A binder for this site had to solve a mixed chemical problem: cover exposed aliphatic and aromatic side chains while accommodating the charged groups beside them, on a surface made mostly of loops. The target was a lipocalin-like domain-containing protein from Planctomycetia, and the binder was a nanobody. Structures and outcomes alike were computed, so every statement about binding is a prediction with no measurement behind it.

Target sequence: MPAEFSNDASLVGCWRVEATDMIEGRTVSLIGGLPGEYVEFTDDGRYRVDLLDRRPSEGPFERVRSDFGPGLNFWIEGLESLITRCLYEIDGDSLTICIAGDYGPRPVAVRRDDDKLWCVKTFRRCERPRRRRK

Starting nanobody: QVQLQESGGGLVQPGGSLRLSCAASGSTSGIDIMGWYRQAPGKQRELVAAISRVGIIQYADSVKGRFTISRDNAKNTVYLQMNSLKPEDTAVYYCTAYEASILLFYWGQGTQVTVSS

Backbone model:
């Protein structure tokens, strides 16, 4: 069954990557980049990944409800048939996202699972970086 | 690093067919999506078709029913079968590959497809 859309405002804002629990030898779509980089989620459904010395990446996302907690769908702009499905948990300033690889079903728990290709990524809430004079 | 090599472009009459191929080489284990974009003179580059490593496909509306994308993961090669070609399909066709772990698209140099009587 498809997940229902939601408006979880606690996800909105900027999050700095603390850790990525990657599956060795396999590629999982990552949001937010490498530790020290960040992602912004906007209330109107856009994510922005600012890879400090690389081209920014952005695209659409949607917040959803699931039987197992709040979820997140995101994709590359224009590629709406290629949806990455996630489950997430927010505890204060800590965000943990469990990301399904290979466009698989949304995870049912926020934990790494190599057989199901579930990758876990952790973030800390941060302020949006400001433009500098130089 | 990933290098992309396109082949199969050319001149064809309206209603004809062409098959494009694109092979990826280098550090290819991280490639998730492969596909094709095209750009006609004076126009913006646009999606033609994309296919994930597991076979999930998206087409542009303008090519649905006429073009078929496919992929051989063992050869790291993506194909575009183009049937019922129209003058409006005339463009440079670019192969793409996407490496999700670093959020990076790779682009080929392009191959010209010209549909003209």
């Amino acid at each position: 069954m498809p997940a229902e859309f939601s408006n979880d405002a606690s996800l909105v804002g900027c999050w700095r990557v603390e850790a990525t629990d990657m599956i060795e030898g396999r590629t999982v779509s990552l949001i937010g980049g490498l530790p020290g980089e960040y992602v912004e989620f906007t209330d109107d459904g856009r994510y922005r990944v600012d890879l400090l010395d690389r081209r920014p990446s952005e695209g659409p996302f949607e917040r959803v409800r699931s039987d197992f907690g709040p979820g997140l769908n995101f994709w590359i702009e224009g590629l709406e048939s290629l949806i990455t499905r996630c489950l997430y948990e927010i505890d204060g300033d800590s965000l943990t996202i469990c990301i399904a690889g290979d466009y698989g079903p949304r995870p049912v728990a926020v934990r790494r699972d190599d057989d199901k290709l579930w990758c876990v990524k952790t973030f800390r809430r941060c302020e949006r970086p400001r433009r500098r004079r130089k | 690093q990933v290098q992309l090599q396109e082949s199969g472009g050319g001149l064809v009459q309206p209603g004809g067919s062409l098959r494009l191929s694109c092979a990826a080489s280098g550090s290819t284990s991280g490639i998730d999506i492969m596909g094709w974009y095209r750009q006609a003179p004076g126009k913006q580059r646009e999606l033609v078709a994309a296919i994930s490593r597991v076979g999930i496909i998206q087409y542009a509306d303008s090519v649905k029913g006429r073009f078929t994308i496919s992929r051989d993961n063992a050869k790291n090669t993506v194909y575009l079968q183009m049937n019922s070609l129209k003058p409006e399909d005339t463009a440079v066709y670019y192969c793409t590959a996407y490496e999700a772990s670093i959020l990076l698209f790779y682009w080929g140099q392009g191959t010209q497809v010209t549909v003209s009587s």

Positions are numbered sequentially along each chain, without an antibody numbering scheme. In the starting model, the binder's I33, S52 and I56 gathered around target Y103, and its R53 formed a salt bridge with target D102. Binder Q58 hydrogen-bonded to the backbone of target G78, E80 and S81, while Y98 and F105 rested against target I76. Each candidate was built on the best design so far, called the template, and compared with it. Mutations always refer to the binder.

Once I57N was introduced in CDR2, the nanobody was predicted to be neither a tighter nor a weaker binder. Isoleucine and asparagine both only grazed target S81, so the change in polarity probably had little to act on. The template stayed unchanged.

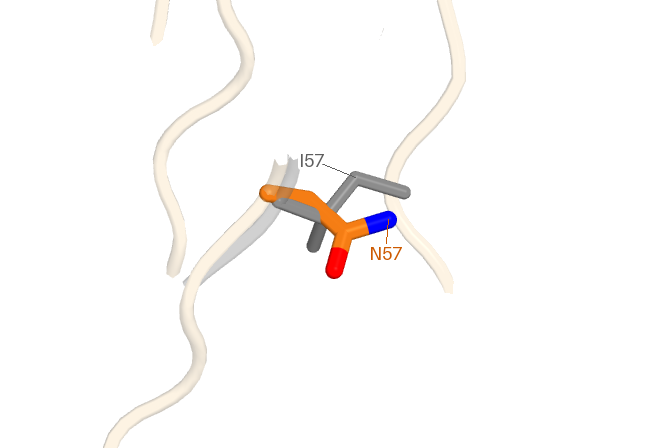
I57N, with no target residue near enough to draw; close-ups show old side chains in gray, new ones in orange and target residues in blue. Only one of the repeated predictions is pictured each time, with dashes for its possible hydrogen bonds; only those that persist from model to model count as bonds in the text.

With S29E and D32E in CDR1 and L103F in CDR3, predicted binding stayed about level. F103 kept the leucine's contacts with target L30, V49 and L51 and added I31 and S57. E29 found no steady partner, and E32 lost the hydrogen bond to target Y103 while lying near the like charge of D102. Gains and losses may have cancelled, and none of the mutations was kept.

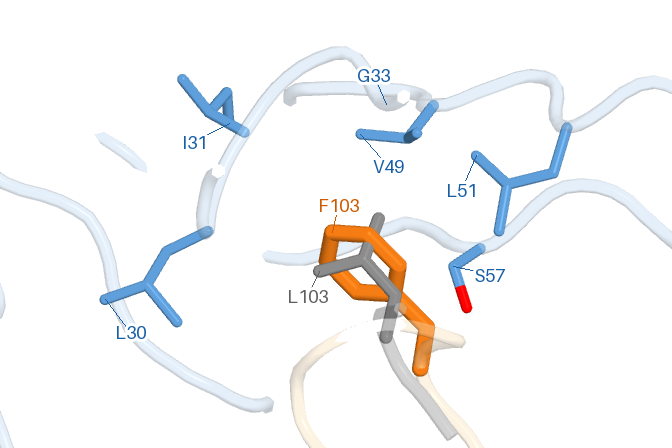
L103F beside target L30, I31, V49, L51 and S57.

Modeling suggested that, upon I31F and I33E in CDR1 and I56E in CDR2, the binder lost much of its affinity. The variant could not be placed reliably on the target. I31 had been marginal, but I33 and I56 had both covered target L82 and Y103. Putting carboxylates against that nonpolar surface was a plausible cause, although no mutation was tested separately.

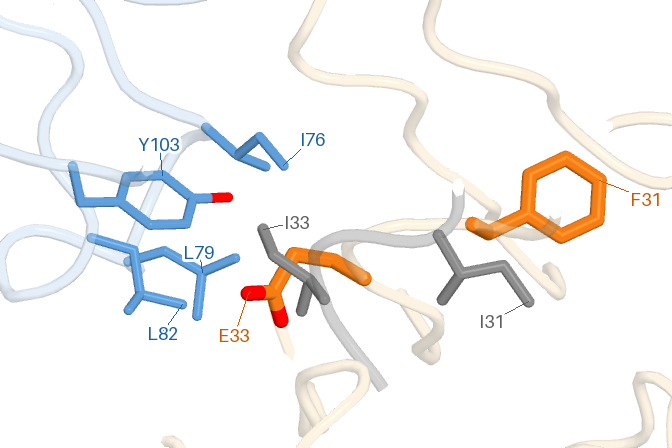
I33E and I31F, with target I76, L79, L82 and Y103.

What the G30R, V54T and L103A variant did to predicted binding was improve it. In CDR1, R30 lay against target R26 despite their like charges, giving up the glycine's backbone hydrogen bond to T27. In CDR2, T54 touched target D102 more lightly than valine had. In CDR3, A103 kept target L30 but released V49 and L51. Binder S101 also settled against target R26, while D32 lost its hydrogen bond to target Y103. These contacts did not clearly explain the gain, and all three mutations entered the template together.

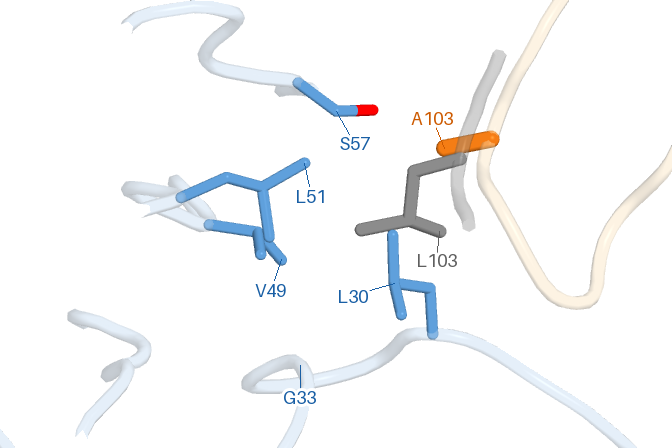
L103A with target L30, V49, L51 and S57.

Once A103V was introduced, the nanobody became a weaker binder in the model. Valine met target L51 and S57 instead of L30. Binder A100 lost a backbone hydrogen bond to target L30, and R30 left target R26. The branched side chain may have displaced CDR3, so alanine stayed.

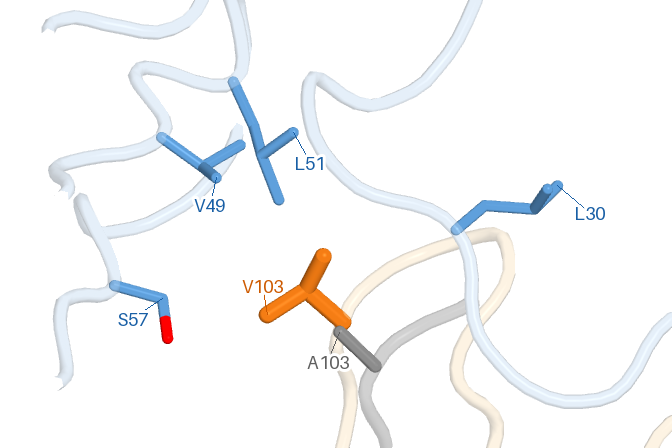
A103V among target L30, V49, L51 and S57.

When I33F in CDR1 was combined with E99D and S101R in CDR3, predicted binding stayed put. F33 held target L82 and traded Y103 for I76 and L79, exchanging one hydrophobic contact for others. R101 moved from target R26 and T27 to L30, and neither acid at position 99 had a steady partner. The template was retained.

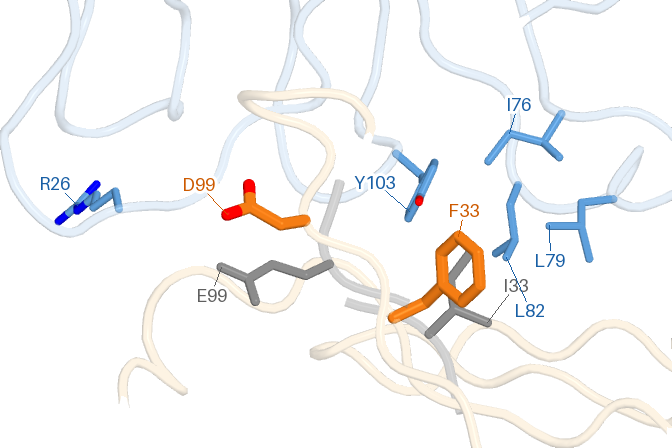
I33F and E99D, with target R26, I76, L79, L82 and Y103.

Modeling suggested that, upon A103W, the binder lost a great deal of affinity. The indole reached beyond target L30 to I31, Y47, V49, S57 and F74. However, the backbone hydrogen bond from binder A100 to target L30 disappeared again, as did the contact of S101 with target R26. The extra hydrophobic contact apparently came at the expense of the loop's fit, and tryptophan was dropped.

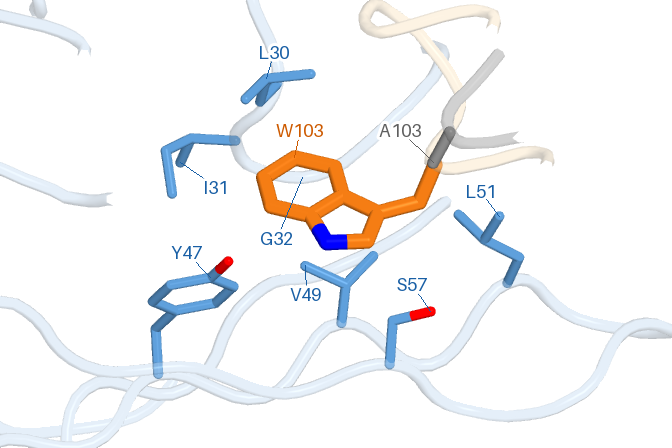
A103W with target L30, I31, Y47, V49, L51 and S57.

What the S29F variant did to predicted binding was strengthen it. Serine at this CDR1 position had only brushed target R26, whereas phenylalanine lay against it. An aromatic ring suits arginine because it can cover the aliphatic stem or form a cation–π interaction with the guanidinium group, and either could account for the gain. F29 joined the template.

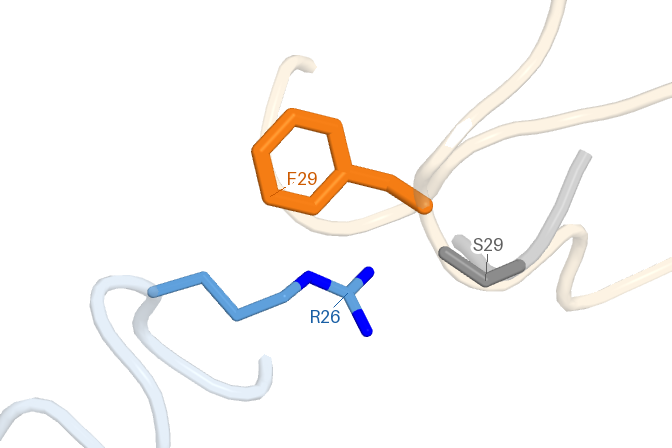
S29F next to target R26.

Once R53N and I56W in CDR2 and L104E in CDR3 were introduced, the nanobody was predicted to be a far weaker binder, and it sat differently on the target. N53 lost the salt bridge to target D102. W56 kept target L82 but left Y103, as did binder I33 and S52. E104 gained a hydrogen bond to target S29 and a salt bridge to target R54, which apparently could not make up for the disruption around Y103. The set was discarded.

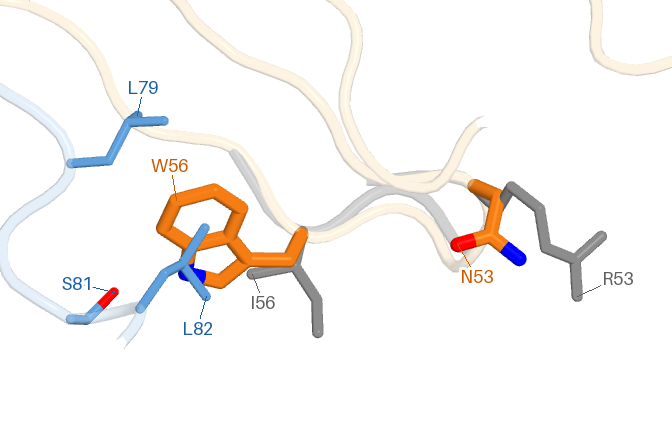
I56W and R53N near target L79, S81 and L82, with the old binder laid onto the new pose.

With S101Q in CDR3, predicted binding went down sharply. In the template, serine both touched target R26 and hydrogen-bonded to it. The longer glutamine lay against target L30 instead. New hydrophobic contacts appeared elsewhere, including binder L104 with target L51, but the short hydroxyl's fit to R26 seemed to be worth more. Serine stayed.

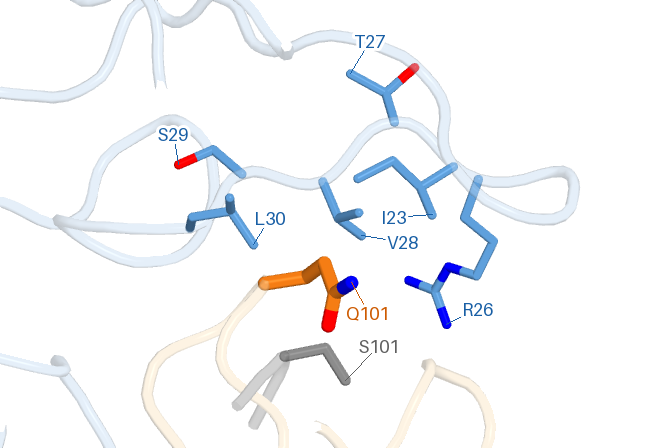
S101Q with target R26, T27, S29 and L30.

Modeling suggested that, upon Q58N in CDR2, the binder lost much of its affinity. Asparagine kept the same hydrogen bonds to the backbone of target G78, E80 and S81, and the same contacts with L79 and S81. The contacts therefore did not explain the loss, though an amide on a shorter arm might reach those partners only with strain. Glutamine was kept.

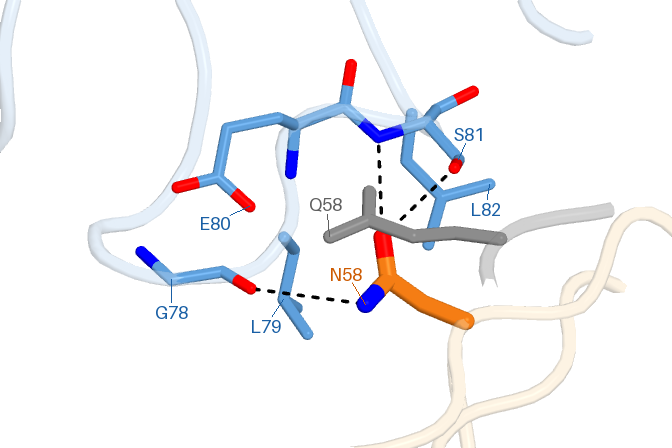
Q58N along the target loop from G78 to L82.

What the A100I variant did to predicted binding was reduce it greatly. This CDR3 alanine had lightly touched target V28, S29, L30 and Y103. Isoleucine pressed against L30, while binder I56 lost target Y103. The position probably offered little room, so that added bulk disturbed packing elsewhere. Alanine remained.

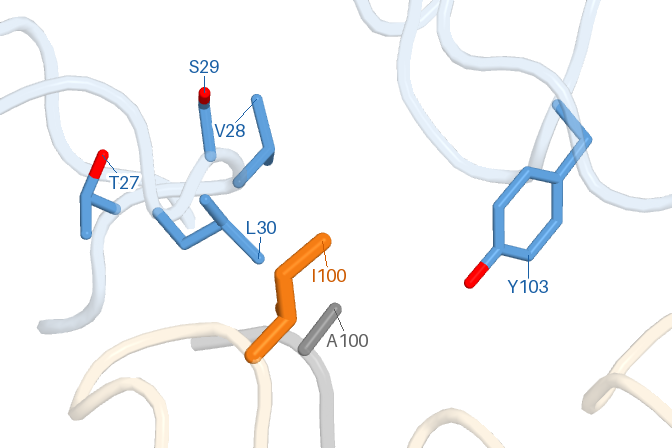
A100I between target V28, S29, L30 and Y103.

Once S52A was introduced in CDR2, the nanobody became a much weaker binder in the model. Both residues lay against target Y103, though binder S101 lost its packing with target R26. The local contacts gave no clear explanation; the hydroxyl may have helped shape the binder's own loop. The mutation was rejected.

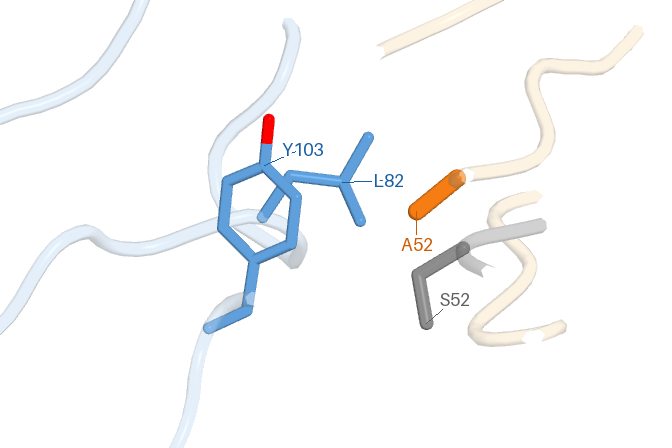
S52A near target L82 and Y103.

With L104A in CDR3, predicted binding went down. Leucine had only skimmed target R55, and alanine had no steady contact. Binder S101 again lost its packing with target R26, suggesting that L104 mattered indirectly, by supporting the loop. Leucine stayed.

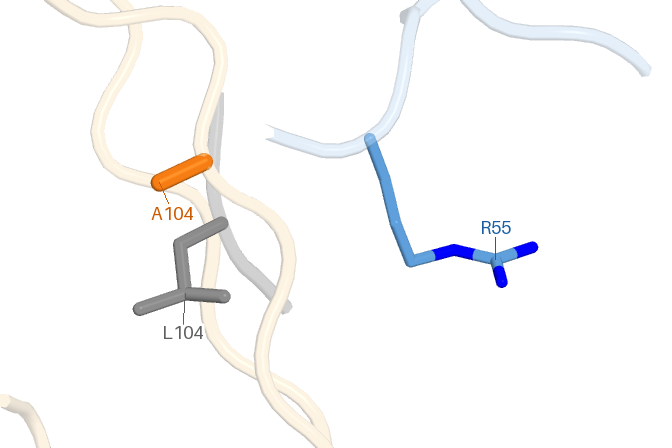
L104A near target R55.

Modeling suggested that, upon S52F in CDR2 with I102K and A103S in CDR3, the binder lost a great deal of affinity. No dependable bound arrangement emerged. In the template, S52 sat against target Y103, and the backbones of I102 and A103 hydrogen-bonded to target R55. Crowding by phenylalanine or repulsion between lysine and R55 could have contributed, but the causes could not be separated. None was carried forward.

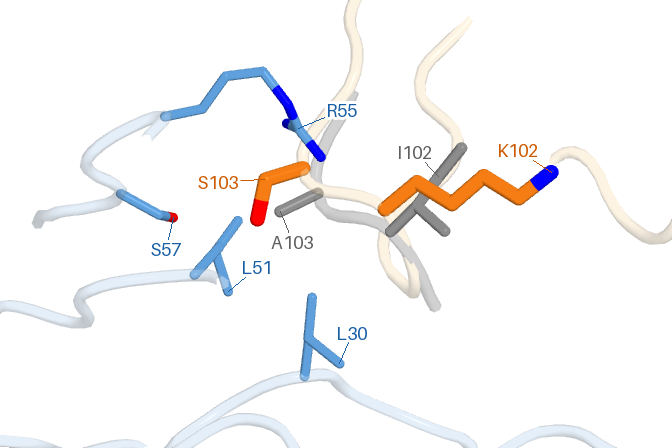
A103S and I102K near target L30, L51, R55 and S57, with the variant laid onto the earlier design's pose.

What the CDR3 variant A100M, A103E and L104E did to predicted binding was reduce it. M100 leaned on target L30, and E104 had no steady partner. E103 gave up the backbone hydrogen bond to target R55, instead touching S29 and L30 and hydrogen-bonding to the I31 backbone. The loss agreed with the earlier costs of enlarging positions 100 and 103, without isolating either. The template stood.

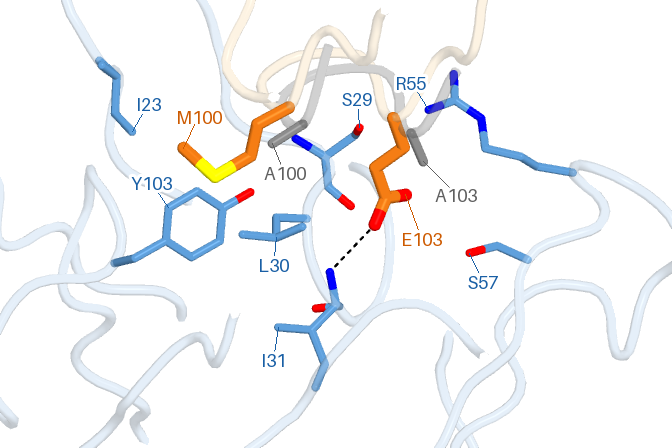
A103E and A100M with target S29, L30, I31, R55 and Y103.

Once S101R was introduced alone, the nanobody was predicted to be a far weaker binder. Arginine met target T27 in place of R26, and binder F29 lost R26 as well. The same mutation had been tolerated earlier, but alongside two others and before F29 was present. Its cost may thus have depended on the arrangement that had since formed around R26. Serine was retained.

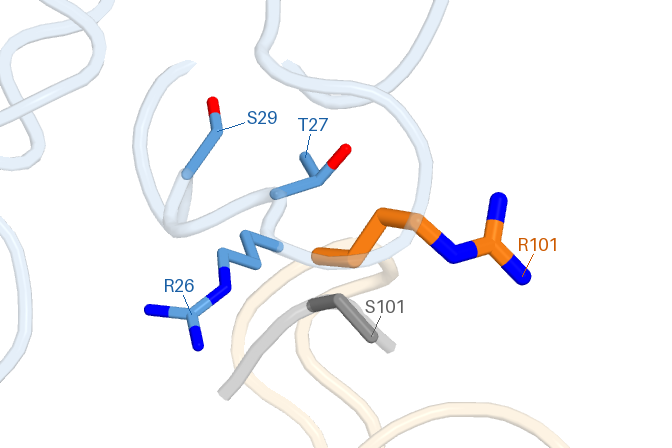
S101R with target R26, T27 and S29.

With F29N and D32S in CDR1 and S101I in CDR3, predicted binding went down. All three original residues had engaged target R26, D32 through a salt bridge, and none of their replacements did. N29 grazed target G25, I101 met M22, and S32 touched T27 and hydrogen-bonded to Y103. Abandoning R26 was the likely cost, and the template was kept.

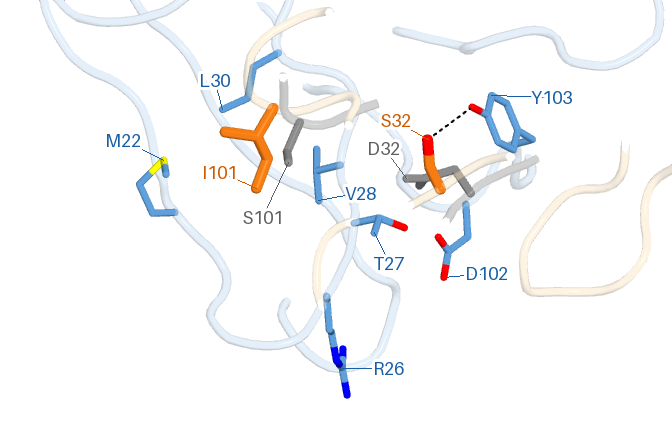
S101I and D32S with target M22, R26, T27, D102 and Y103.

The best design overall carried S29F, G30R, V54T and L103A. It was predicted to bind far better than the starting nanobody, with moderate confidence in the modeled interface.

Final nanobody: QVQLQESGGGLVQPGGSLRLSCAASGSTFRIDIMGWYRQAPGKQRELVAAISRTGIIQYADSVKGRFTISRDNAKNTVYLQMNSLKPEDTAVYYCTAYEASIALFYWGQGTQVTVSS

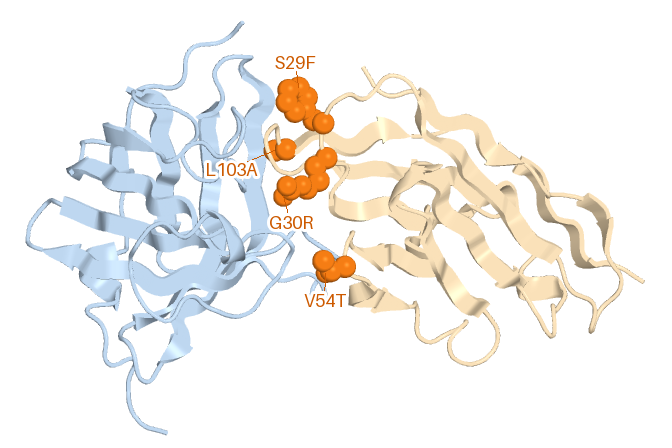
The whole final complex, with the target in pale blue, the binder in pale orange and side chains that differ from the start as orange spheres.

Taken together, the predictions favored surrounding target R26 with an aromatic ring at binder position 29, a short hydroxyl at 101 and the carboxylate of D32. Around target L82 and Y103, they favored hydrophobic side chains at 33 and 56 with serine at 52, while R30 and R53 answered the charge of target D102. The target loop from G78 to S81 was better served by glutamine at 58 than by asparagine. Binder L47, Y98 and F105 covered target L79 and I76, although their importance went untested.

In CDR3, the predictions favored alanine at 100 and 103 and leucine at 104, with the backbone of 102 and 103 hydrogen-bonded to target R55. They argued against added bulk at 100, 101 and 103, even when it brought new contacts, and against truncating 52 or 104. Less certainly, since these changes came in groups, they also argued against acids at 33 and 56 and against giving up the salt bridge at 53.